Mutating a minibinder against a Hafnia alvei PTS IIA component

The target is the mannitol-specific/ascorbate-specific IIA component of the Hafnia alvei PTS system, or possibly one domain of it.

Target sequence: MSGLISFFPENAFHVVDSVDDWRHAIDIVTAPLTASHRIEARYCTAIKTATQELGPYYVLGAGVAMPHARPEEGVIDTALSMVLVRGGVDFGTGTEKVTILICLAAKDADSHIYAIQALCEILSDGEVINEINNACDALALQEIIKRY

Starting binder sequence: NLEERVEILERMPRPFSRFASDNPEVRRLLRKYRRVIRRFRRVLRRRGRRGRRSTEEEEEELEELIQELIEIVVEFFYIFFVKPQ

The two are predicted to dock like this:
């Protein structure tokens, strides 16, 4: 089995109605990677720190964000996690709220390059974005990603 | 559908533009990105003319330009998350 789905560990897809703020959204999307031992807890902290210091530059538009930090900041093994937040998340960008978060934990430069390229190909497709936003539950999200 | 894709892609490097004043590499990538977007839109304008036989070649050119845009987005993330500080 090749493709993006192989990067998602057990229980890495979630759908929630709302979150308290963007920090809560980061907690939710990183938790499956911590639980599956793909990241250390400090990776979540590193993402939040980078967001505060550099701004939320991983907010890509079209309601999509790809939270991530550097490999040396707590990545154990390359992995992805996805959460759909129906009510949207305000990252303070002045643009539309984020509904789709995909946390990227890339162990090295090659994994990082591959993952970003693959995600950008998918997330630049408005039909795919719409399909994800209309997903009923975590299984529906998983089935969408399996096609890629 | 390709027009919608480029509209989404055009927005992807916007968060990096805040670093352009202090980072020459970011400025260069932004200029390159804008040039590729302009090429894409020129091909779309030609394609919009009715009855042209070069539609398959234009579709291939548009797909290549989309791939180029994605590669540049990868370069933006490389600067901030992979390249040594």
């Amino acid at each position: 089995m090749s493709g993006l789905i192989s990067f998602f560990p057990e229980n890495a897809f979630h759908v929630v109605d709302s979150v308290d703020d963007w920090r809560h959204a980061i907690d939710i999307v990183t938790a499956p990677l911590t639980a599956s031992h793909r990241i250390e807890a400090r990776y979540c902290t590193a993402i939040k720190t980078a967001t505060q210091e550099l701004g939320p530059y991983y907010v890509l538009g079209a309601g999509v964000a790809m939270p991530h930090a550097r490999p040396e900041e707590g990545v154990i093994d390359t992995a992805l996690s996805m959460v759909l937040v129906r009510g949207g998340v305000d990252f303070g960008t002045g643009t539309e709220k984020v509904t789709i978060l995909i946390c990227l934990a890339a162990k090295d430069a090659d994994s990082h390059i591959y993952a970003i390229q693959a995600l950008c190909e998918i997330l630049s497709d408005g039909e795919v974005i719409n399909e994800i936003n209309n997903a009923c539950d975590a299984l529906a999200l998983q089935e969408i990603i399996k096609r890629y | 559908n390709l027009e919608e894709r480029v509209e989404i892609l055009e927005r992807m490097p916007r968060p990096f533009s805040r670093f352009a004043s202090d980072n020459p590499e970011v400025r260069r990538l932004l200029r390159k990105y804008r040039r590729v977007i302009r090429r894409f839109r020129r091909v779309l304008r030609r394609r919009g003319r009715r009855g042209r036989r070069s539609t398959e070649e234009e579709e291939e050119e548009l797909e290549e330009l989309i791939q180029e845009l994605i590669e540049i987005v990868v370069e933006f993330f490389y600067i901030f998350f992979v390249k040594p500080q």

All structures and effects on binding here are computed predictions, not measurements.

1. What happens with phenylalanine in place of Met12, a residue on the binder's first helix that rests against the target's Cys120 and Ser124? Result: The modelled interface improves, and this variant becomes the parent, the design that receives the next mutation. Phe12 keeps both contacts and also reaches the target's Leu60 and Leu123. A broad, rigid ring probably fills this hydrophobic patch better than a slender methionine.

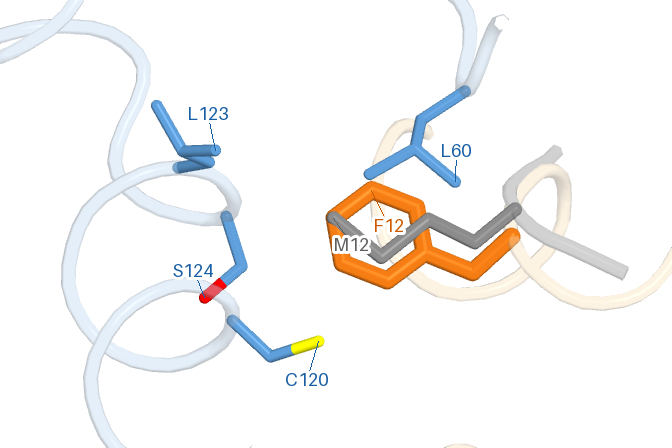
Phenylalanine in place of Met12 beside the target's Leu60, Cys120, Leu123 and Ser124, with the old side chain gray, the new one orange and target residues blue. Only one of the repeated predictions is pictured each time, with dashes for its possible hydrogen bonds; some don't hold up in repeat predictions, and the text doesn't count them.

2. How does the binder fare with glycine in place of Arg52, a loop residue with no lasting contact with the target? Result: The score is essentially level, and the parent stays. Gly52 makes no contact either, so this position seems to contribute little to the interface.

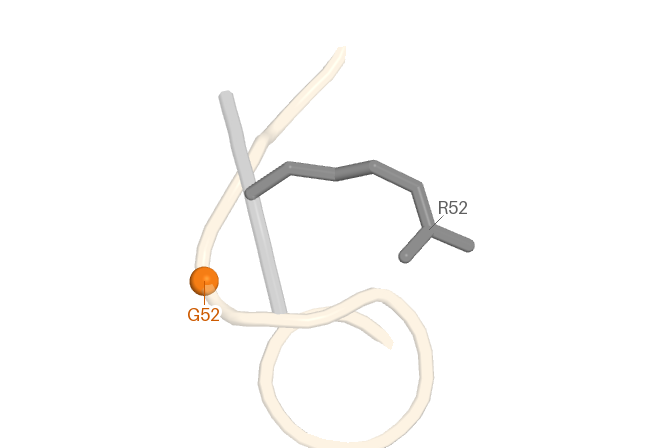
Glycine in place of Arg52, with the old binder overlaid on the new pose and no target residue near enough to draw.

3. Near the binder's C-terminus, Phe80 on the third helix and Lys83 in the tail both make backbone hydrogen bonds to the target's Arg70. What follows from aspartate in place of Phe80 and valine in place of Lys83? Result: The variant comes out behind in the prediction and is dropped. Both backbone bonds survive, and Asp80 adds a hydrogen bond to the target's His68. The binder's Phe81, however, shifts from the target's Tyr57 and Ala69 toward Leu104 and Ala106. That rearrangement may outweigh the new bond, though neither mutation can be blamed individually.

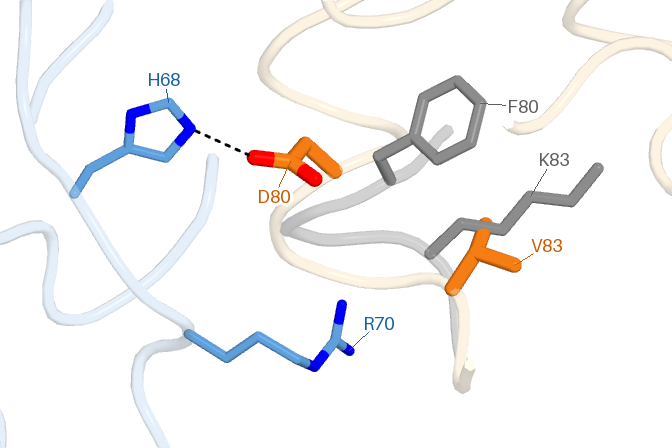
Aspartate in place of Phe80 and valine in place of Lys83, with the target's His68 and Arg70.

4. On the binder's third helix, Val73 touches the target's Cys120, while Phe81 lies against its Tyr57, His68 and Ala69. What about isoleucine in place of Val73 and tyrosine in place of Phe81? Result: The pair is superior by the score and is carried forward. Ile73 still meets Cys120. Tyr81 settles among the target's Pro71, Asp108, Ala109 and His112, hydrogen bonding to the backbone of Ala106 and Asp108, while its own backbone bonds to Arg70. A ring tipped with a hydroxyl plausibly suits this partly polar site, but the two mutations share the credit.

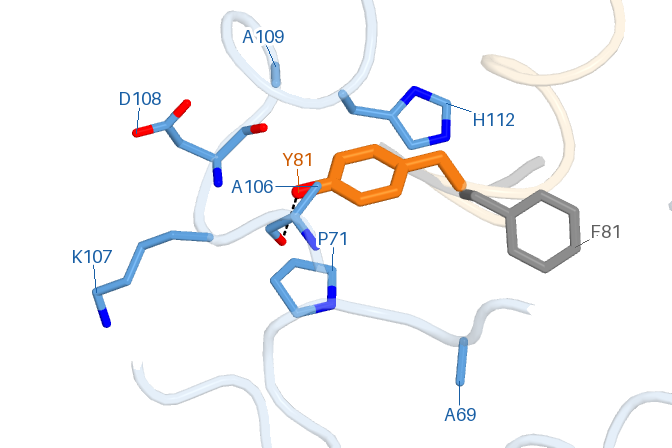
Tyrosine in place of Phe81, with target residues including Pro71, Ala106, Asp108, Ala109 and His112.

5. Phe16, on the binder's first helix, now leans on the target's Tyr57. What is the effect of asparagine in place of Phe16? Result: The modelled interface deteriorates sharply, so the parent is kept. Asn16 finds no stable partner, and other contacts disappear, including that of the binder's Phe77 with the target's Leu60. The aromatic ring may both cover the target and brace nearby binder side chains, which a small polar amide would do poorly.

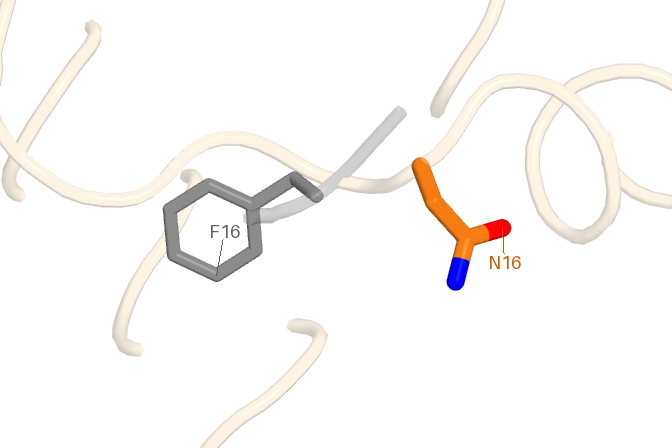
Asparagine in place of Phe16, with the old binder overlaid on the new pose and no target residue within drawing range.

6. The binder's Phe12 sits against the target's Leu60, Cys120, Leu123 and Ser124, and its Phe16 against Tyr57. Where does methionine in place of Phe12, together with glutamate in place of Phe16, leave the design? Result: It comes out far behind in the prediction and is discarded. The binder cannot be placed reliably on the target, so no new contacts can be read. Losing both rings and adding a charge probably undermines the hydrophobic face of the first helix.

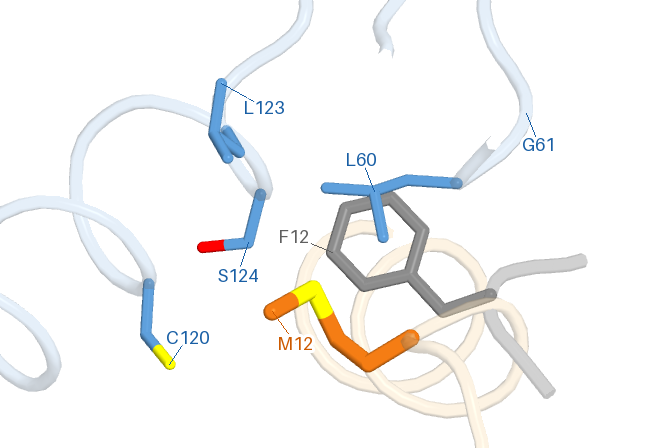
Methionine in place of Phe12, with the target's Leu60, Gly61, Cys120, Leu123 and Ser124.

7. What comes of leucine in place of Tyr81, the binder residue that nestles by the target's Pro71, Ala109 and His112 and bonds to the backbone of Ala106 and Asp108? Result: The variant is far inferior by the score, and tyrosine stays. Leu81 touches only the target's His68 and His112, and the hydrogen bonds are gone. Hydrophobicity alone appears insufficient here, since leucine lacks both the ring's reach and its hydroxyl.

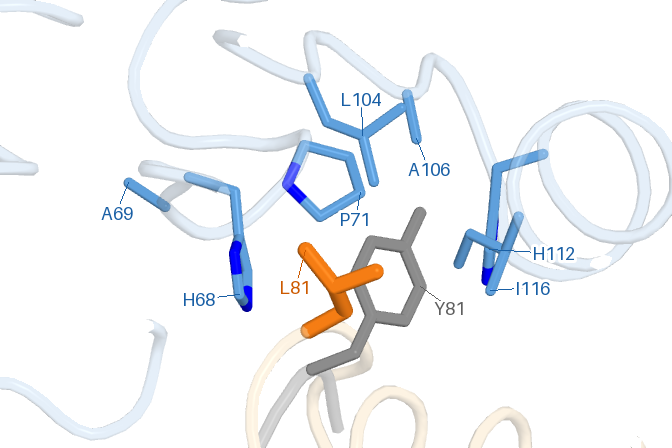
Leucine in place of Tyr81, with target residues including His68, Pro71, Ala106 and His112.

8. In the parent, the binder's tail residue Lys83 only grazes the target's Arg70. What does glycine in place of Lys83 do? Result: The modelled interface improves, giving a new parent. Gly83 has no lasting contact, but the first helix shifts: the binder's Arg11 meets the target's Ala62 and Pro15 meets Gly61 and Thr93, while Phe16 leaves Tyr57. Removing a positive charge near Arg70 or freeing the tail might help, but the local contacts do not explain the gain.

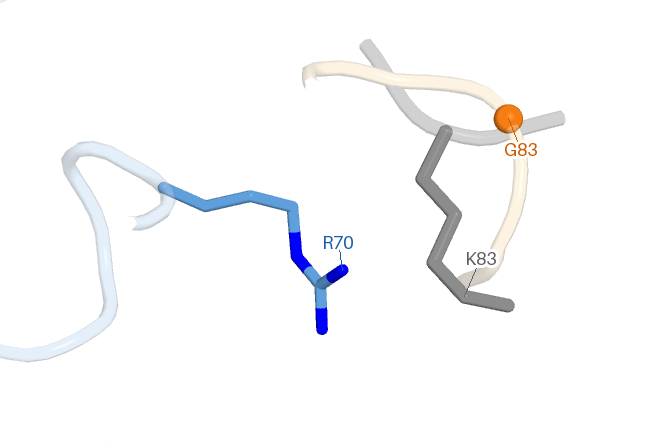
Glycine in place of Lys83, with the target's Arg70.

9. Pro15, on the binder's first helix, now fits against the target's Val59, Leu60, Gly61, Thr93 and Thr95. How does glycine in place of Pro15 compare? Result: It comes out behind in the prediction and is not kept. Gly15 merely brushes the target's Val59, and the binder's Ile73 loses touch with the target's Leu60. With the rest of this parent unchanged, the surface that proline covered apparently goes uncompensated.

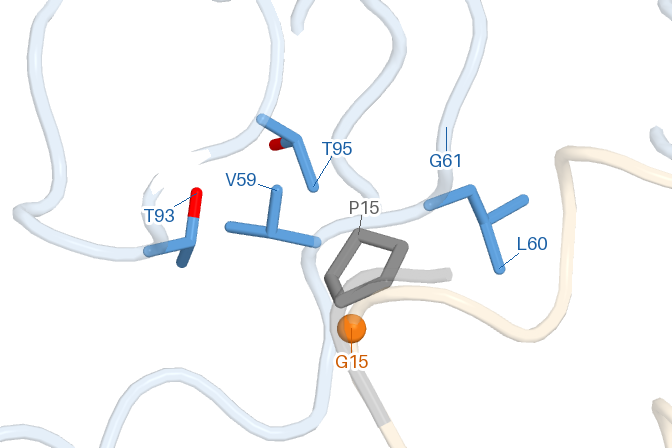
Glycine in place of Pro15, with the target's Val59, Leu60, Gly61, Thr93 and Thr95.

10. Ile8, on the binder's first helix, contacts the target's Ser124 and Ile129, and Tyr81 contacts its Arg70, Pro71, Ala109 and His112. What happens with methionine in place of Ile8 and proline in place of Tyr81? Result: The modelled interface deteriorates badly, and the parent stands. Met8 only skims the target, while Pro81 lies by the target's Tyr57, Ala69 and Arg70, away from Ala109 and His112. Proline cannot fill the tyrosine's site and may distort the helix end. That fits the leucine result, though Met8 may also contribute.

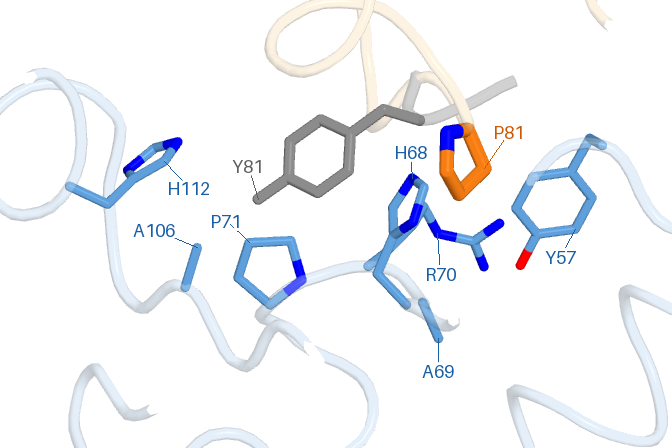
Proline in place of Tyr81, with target residues including Tyr57, Ala69, Arg70 and His112.

11. The binder's Pro15 covers the target's Val59 to Gly61, Thr93 and Thr95, while Phe77 on its third helix touches the target's Tyr58, Leu60, Met66, His68 and Ile116. What about glycine in place of Pro15 combined with leucine in place of Phe77? Result: The combination comes out ahead in the prediction and becomes the parent. Gly15 has no stable contact, and Leu77 keeps just His68 and Ile116. Elsewhere, the binder's Leu9, Phe12 and Phe76 gain the target's Cys120, Gly61 and Tyr57, respectively. Since Gly15 alone was a setback, Leu77 makes the difference in this setting, perhaps because the smaller side chains let both helices reseat. Leu77 is never tried without Gly15.

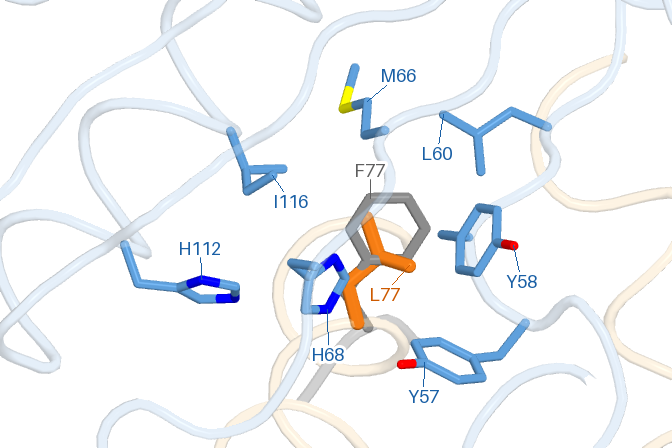
Leucine in place of Phe77, with target residues including Tyr58, Leu60, Met66, His68 and Ile116.

12. Arg11, on the binder's first helix, forms a salt bridge with the target's Glu96, touches Ala62 and shares a backbone hydrogen bond with Gly61. What is the effect of glutamine in place of Arg11? Result: By the score it is much inferior, so arginine remains. Gln11 retains only the Ala62 contact, and the binder's Phe12 also loses its backbone bond to Gly61. The charge pair probably holds this stretch of helix against the target's loop, which neutral glutamine cannot do as well.

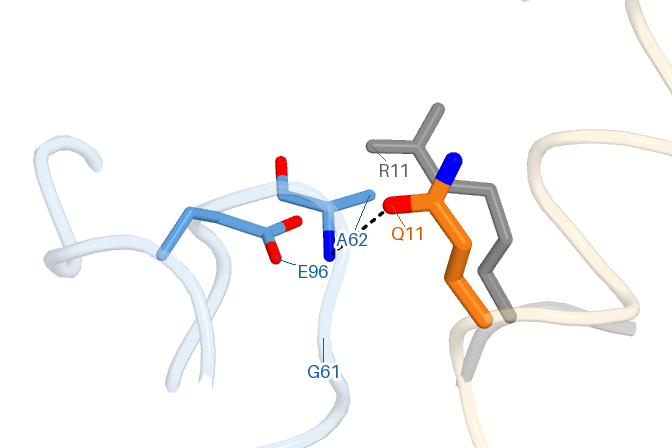
Glutamine in place of Arg11, with the target's Gly61, Ala62 and Glu96.

13. The binder's Phe12 now contacts the target's Leu60, Gly61, Ala62, Cys120 and Leu123, with a backbone bond to Gly61. How does methionine in place of Phe12 fare on its own? Result: The variant falls far behind in the prediction and is set aside. Met12 keeps the backbone bond but otherwise rests only on Leu123, and the binder's Leu9 loses the target's Cys120. As in the first variant, the ring seems better able to span the gap between the target's loop and helix.

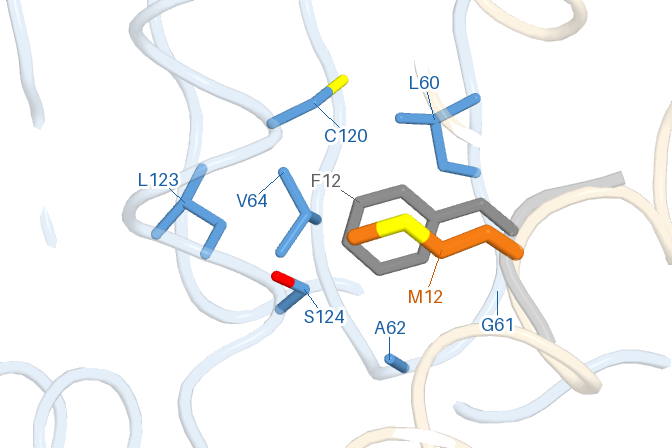
Methionine in place of Phe12, with target residues including Leu60, Gly61, Cys120 and Leu123.

14. Leu2, at the start of the binder's first helix, has no regular target partner, and Gln67 on its third helix lightly touches the target's Glu121. What follows from asparagine in place of Leu2 and arginine in place of Gln67? Result: The modelled interface deteriorates, and neither mutation is kept. Neither new residue holds a contact, so Arg67 forms no lasting salt bridge with Glu121. The binder's Leu9 slips off the target's Cys120, but the contacts offer no clear cause.

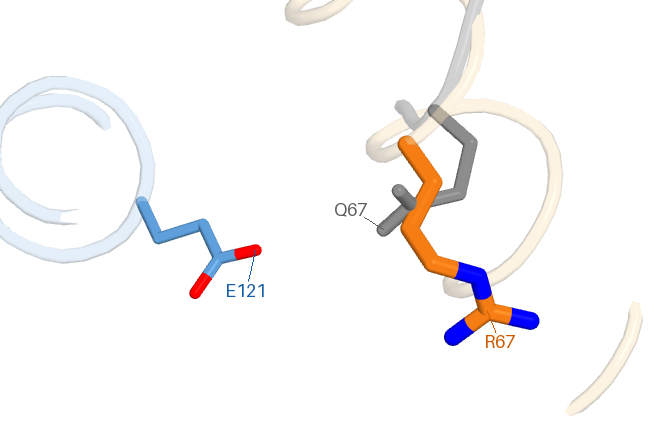
Arginine in place of Gln67, with the target's Glu121.

15. What about arginine in place of Glu10, a residue on the binder's first helix that does not engage the target? Result: The prediction hardly moves, and the parent is retained. Arg10 also stays clear of the target, which probably explains why reversing the charge matters so little.

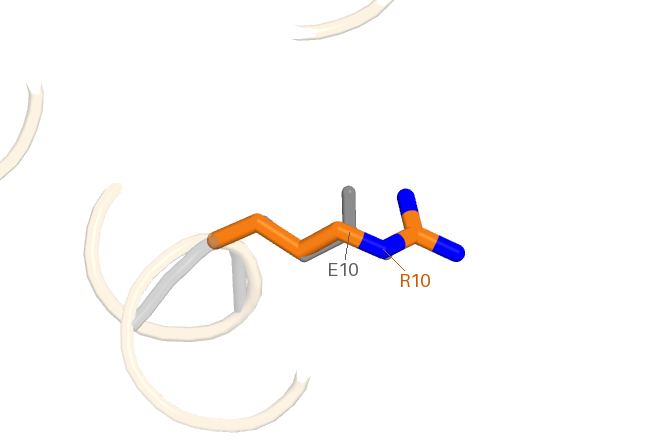
Arginine in place of Glu10, with no target residue close enough to draw.

16. On the binder's first helix, Val6 makes no lasting target contact, while Phe12 lies between the target's Leu60 to Ala62 loop and its Cys120 and Leu123. What comes of alanine in place of Val6 and methionine in place of Phe12? Result: The variant is inferior by the score and is dropped. Ala6 makes no contact, and Met12 keeps only its backbone bond to the target's Gly61. The missing ring is the likely cause, given variant 13. The setback is smaller here, for reasons the contacts do not reveal.

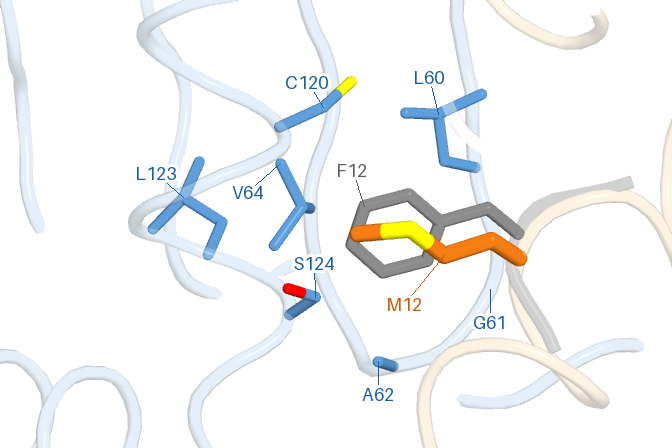
Methionine in place of Phe12, shown with the target's Leu60, Gly61, Ala62, Val64, Cys120, Leu123 and Ser124.

The best design overall is variant 11, carrying Phe12, Gly15, Ile73, Leu77, Tyr81 and Gly83. It comes out far ahead of the starting binder in the prediction, and its interface is modelled with confidence.

Final binder sequence: NLEERVEILERFPRGFSRFASDNPEVRRLLRKYRRVIRRFRRVLRRRGRRGRRSTEEEEEELEELIQELIEIIVEFLYIFYVGPQ

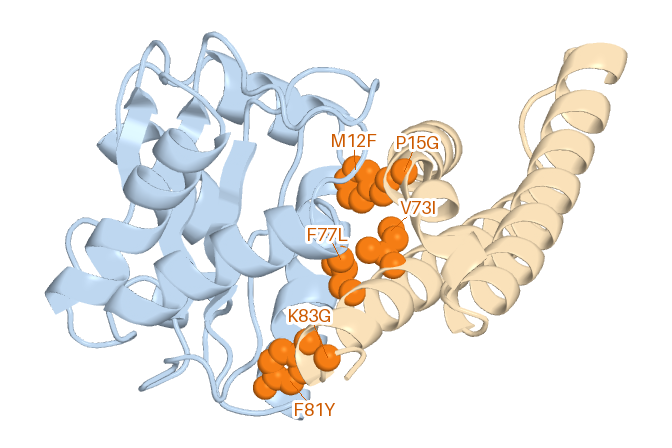
The whole final complex, with the target pale blue, the binder pale orange and side chains that differ from the start as orange spheres.

Against this target, the predictions favor a mostly hydrophobic face built from the binder's first and third helices, with polar anchors. On the first helix, they favor an aromatic ring at position 12 by the target's Leu60, Cys120 and Leu123, phenylalanine at 16, and arginine at 11 to pair with the target's Glu96. On the third, they favor tyrosine at 81, whose ring lies by the target's Pro71 and His112 and whose hydroxyl can reach the backbone of Ala106 and Asp108.

Glycine is favored at binder position 83, and at 15 only alongside Leu77. The binder's Ile70, Ile73 and Val74 cover the target's helix from Ile113 to Glu121, and its Arg5 bonds to the target's Ser124, though none of these is tested alone. Binder positions 10 and 52 tolerate the mutations tried. The predictions argue against methionine at 12, polar residues at 16, a neutral glutamine at 11, and side chains at 81 that lack tyrosine's reach.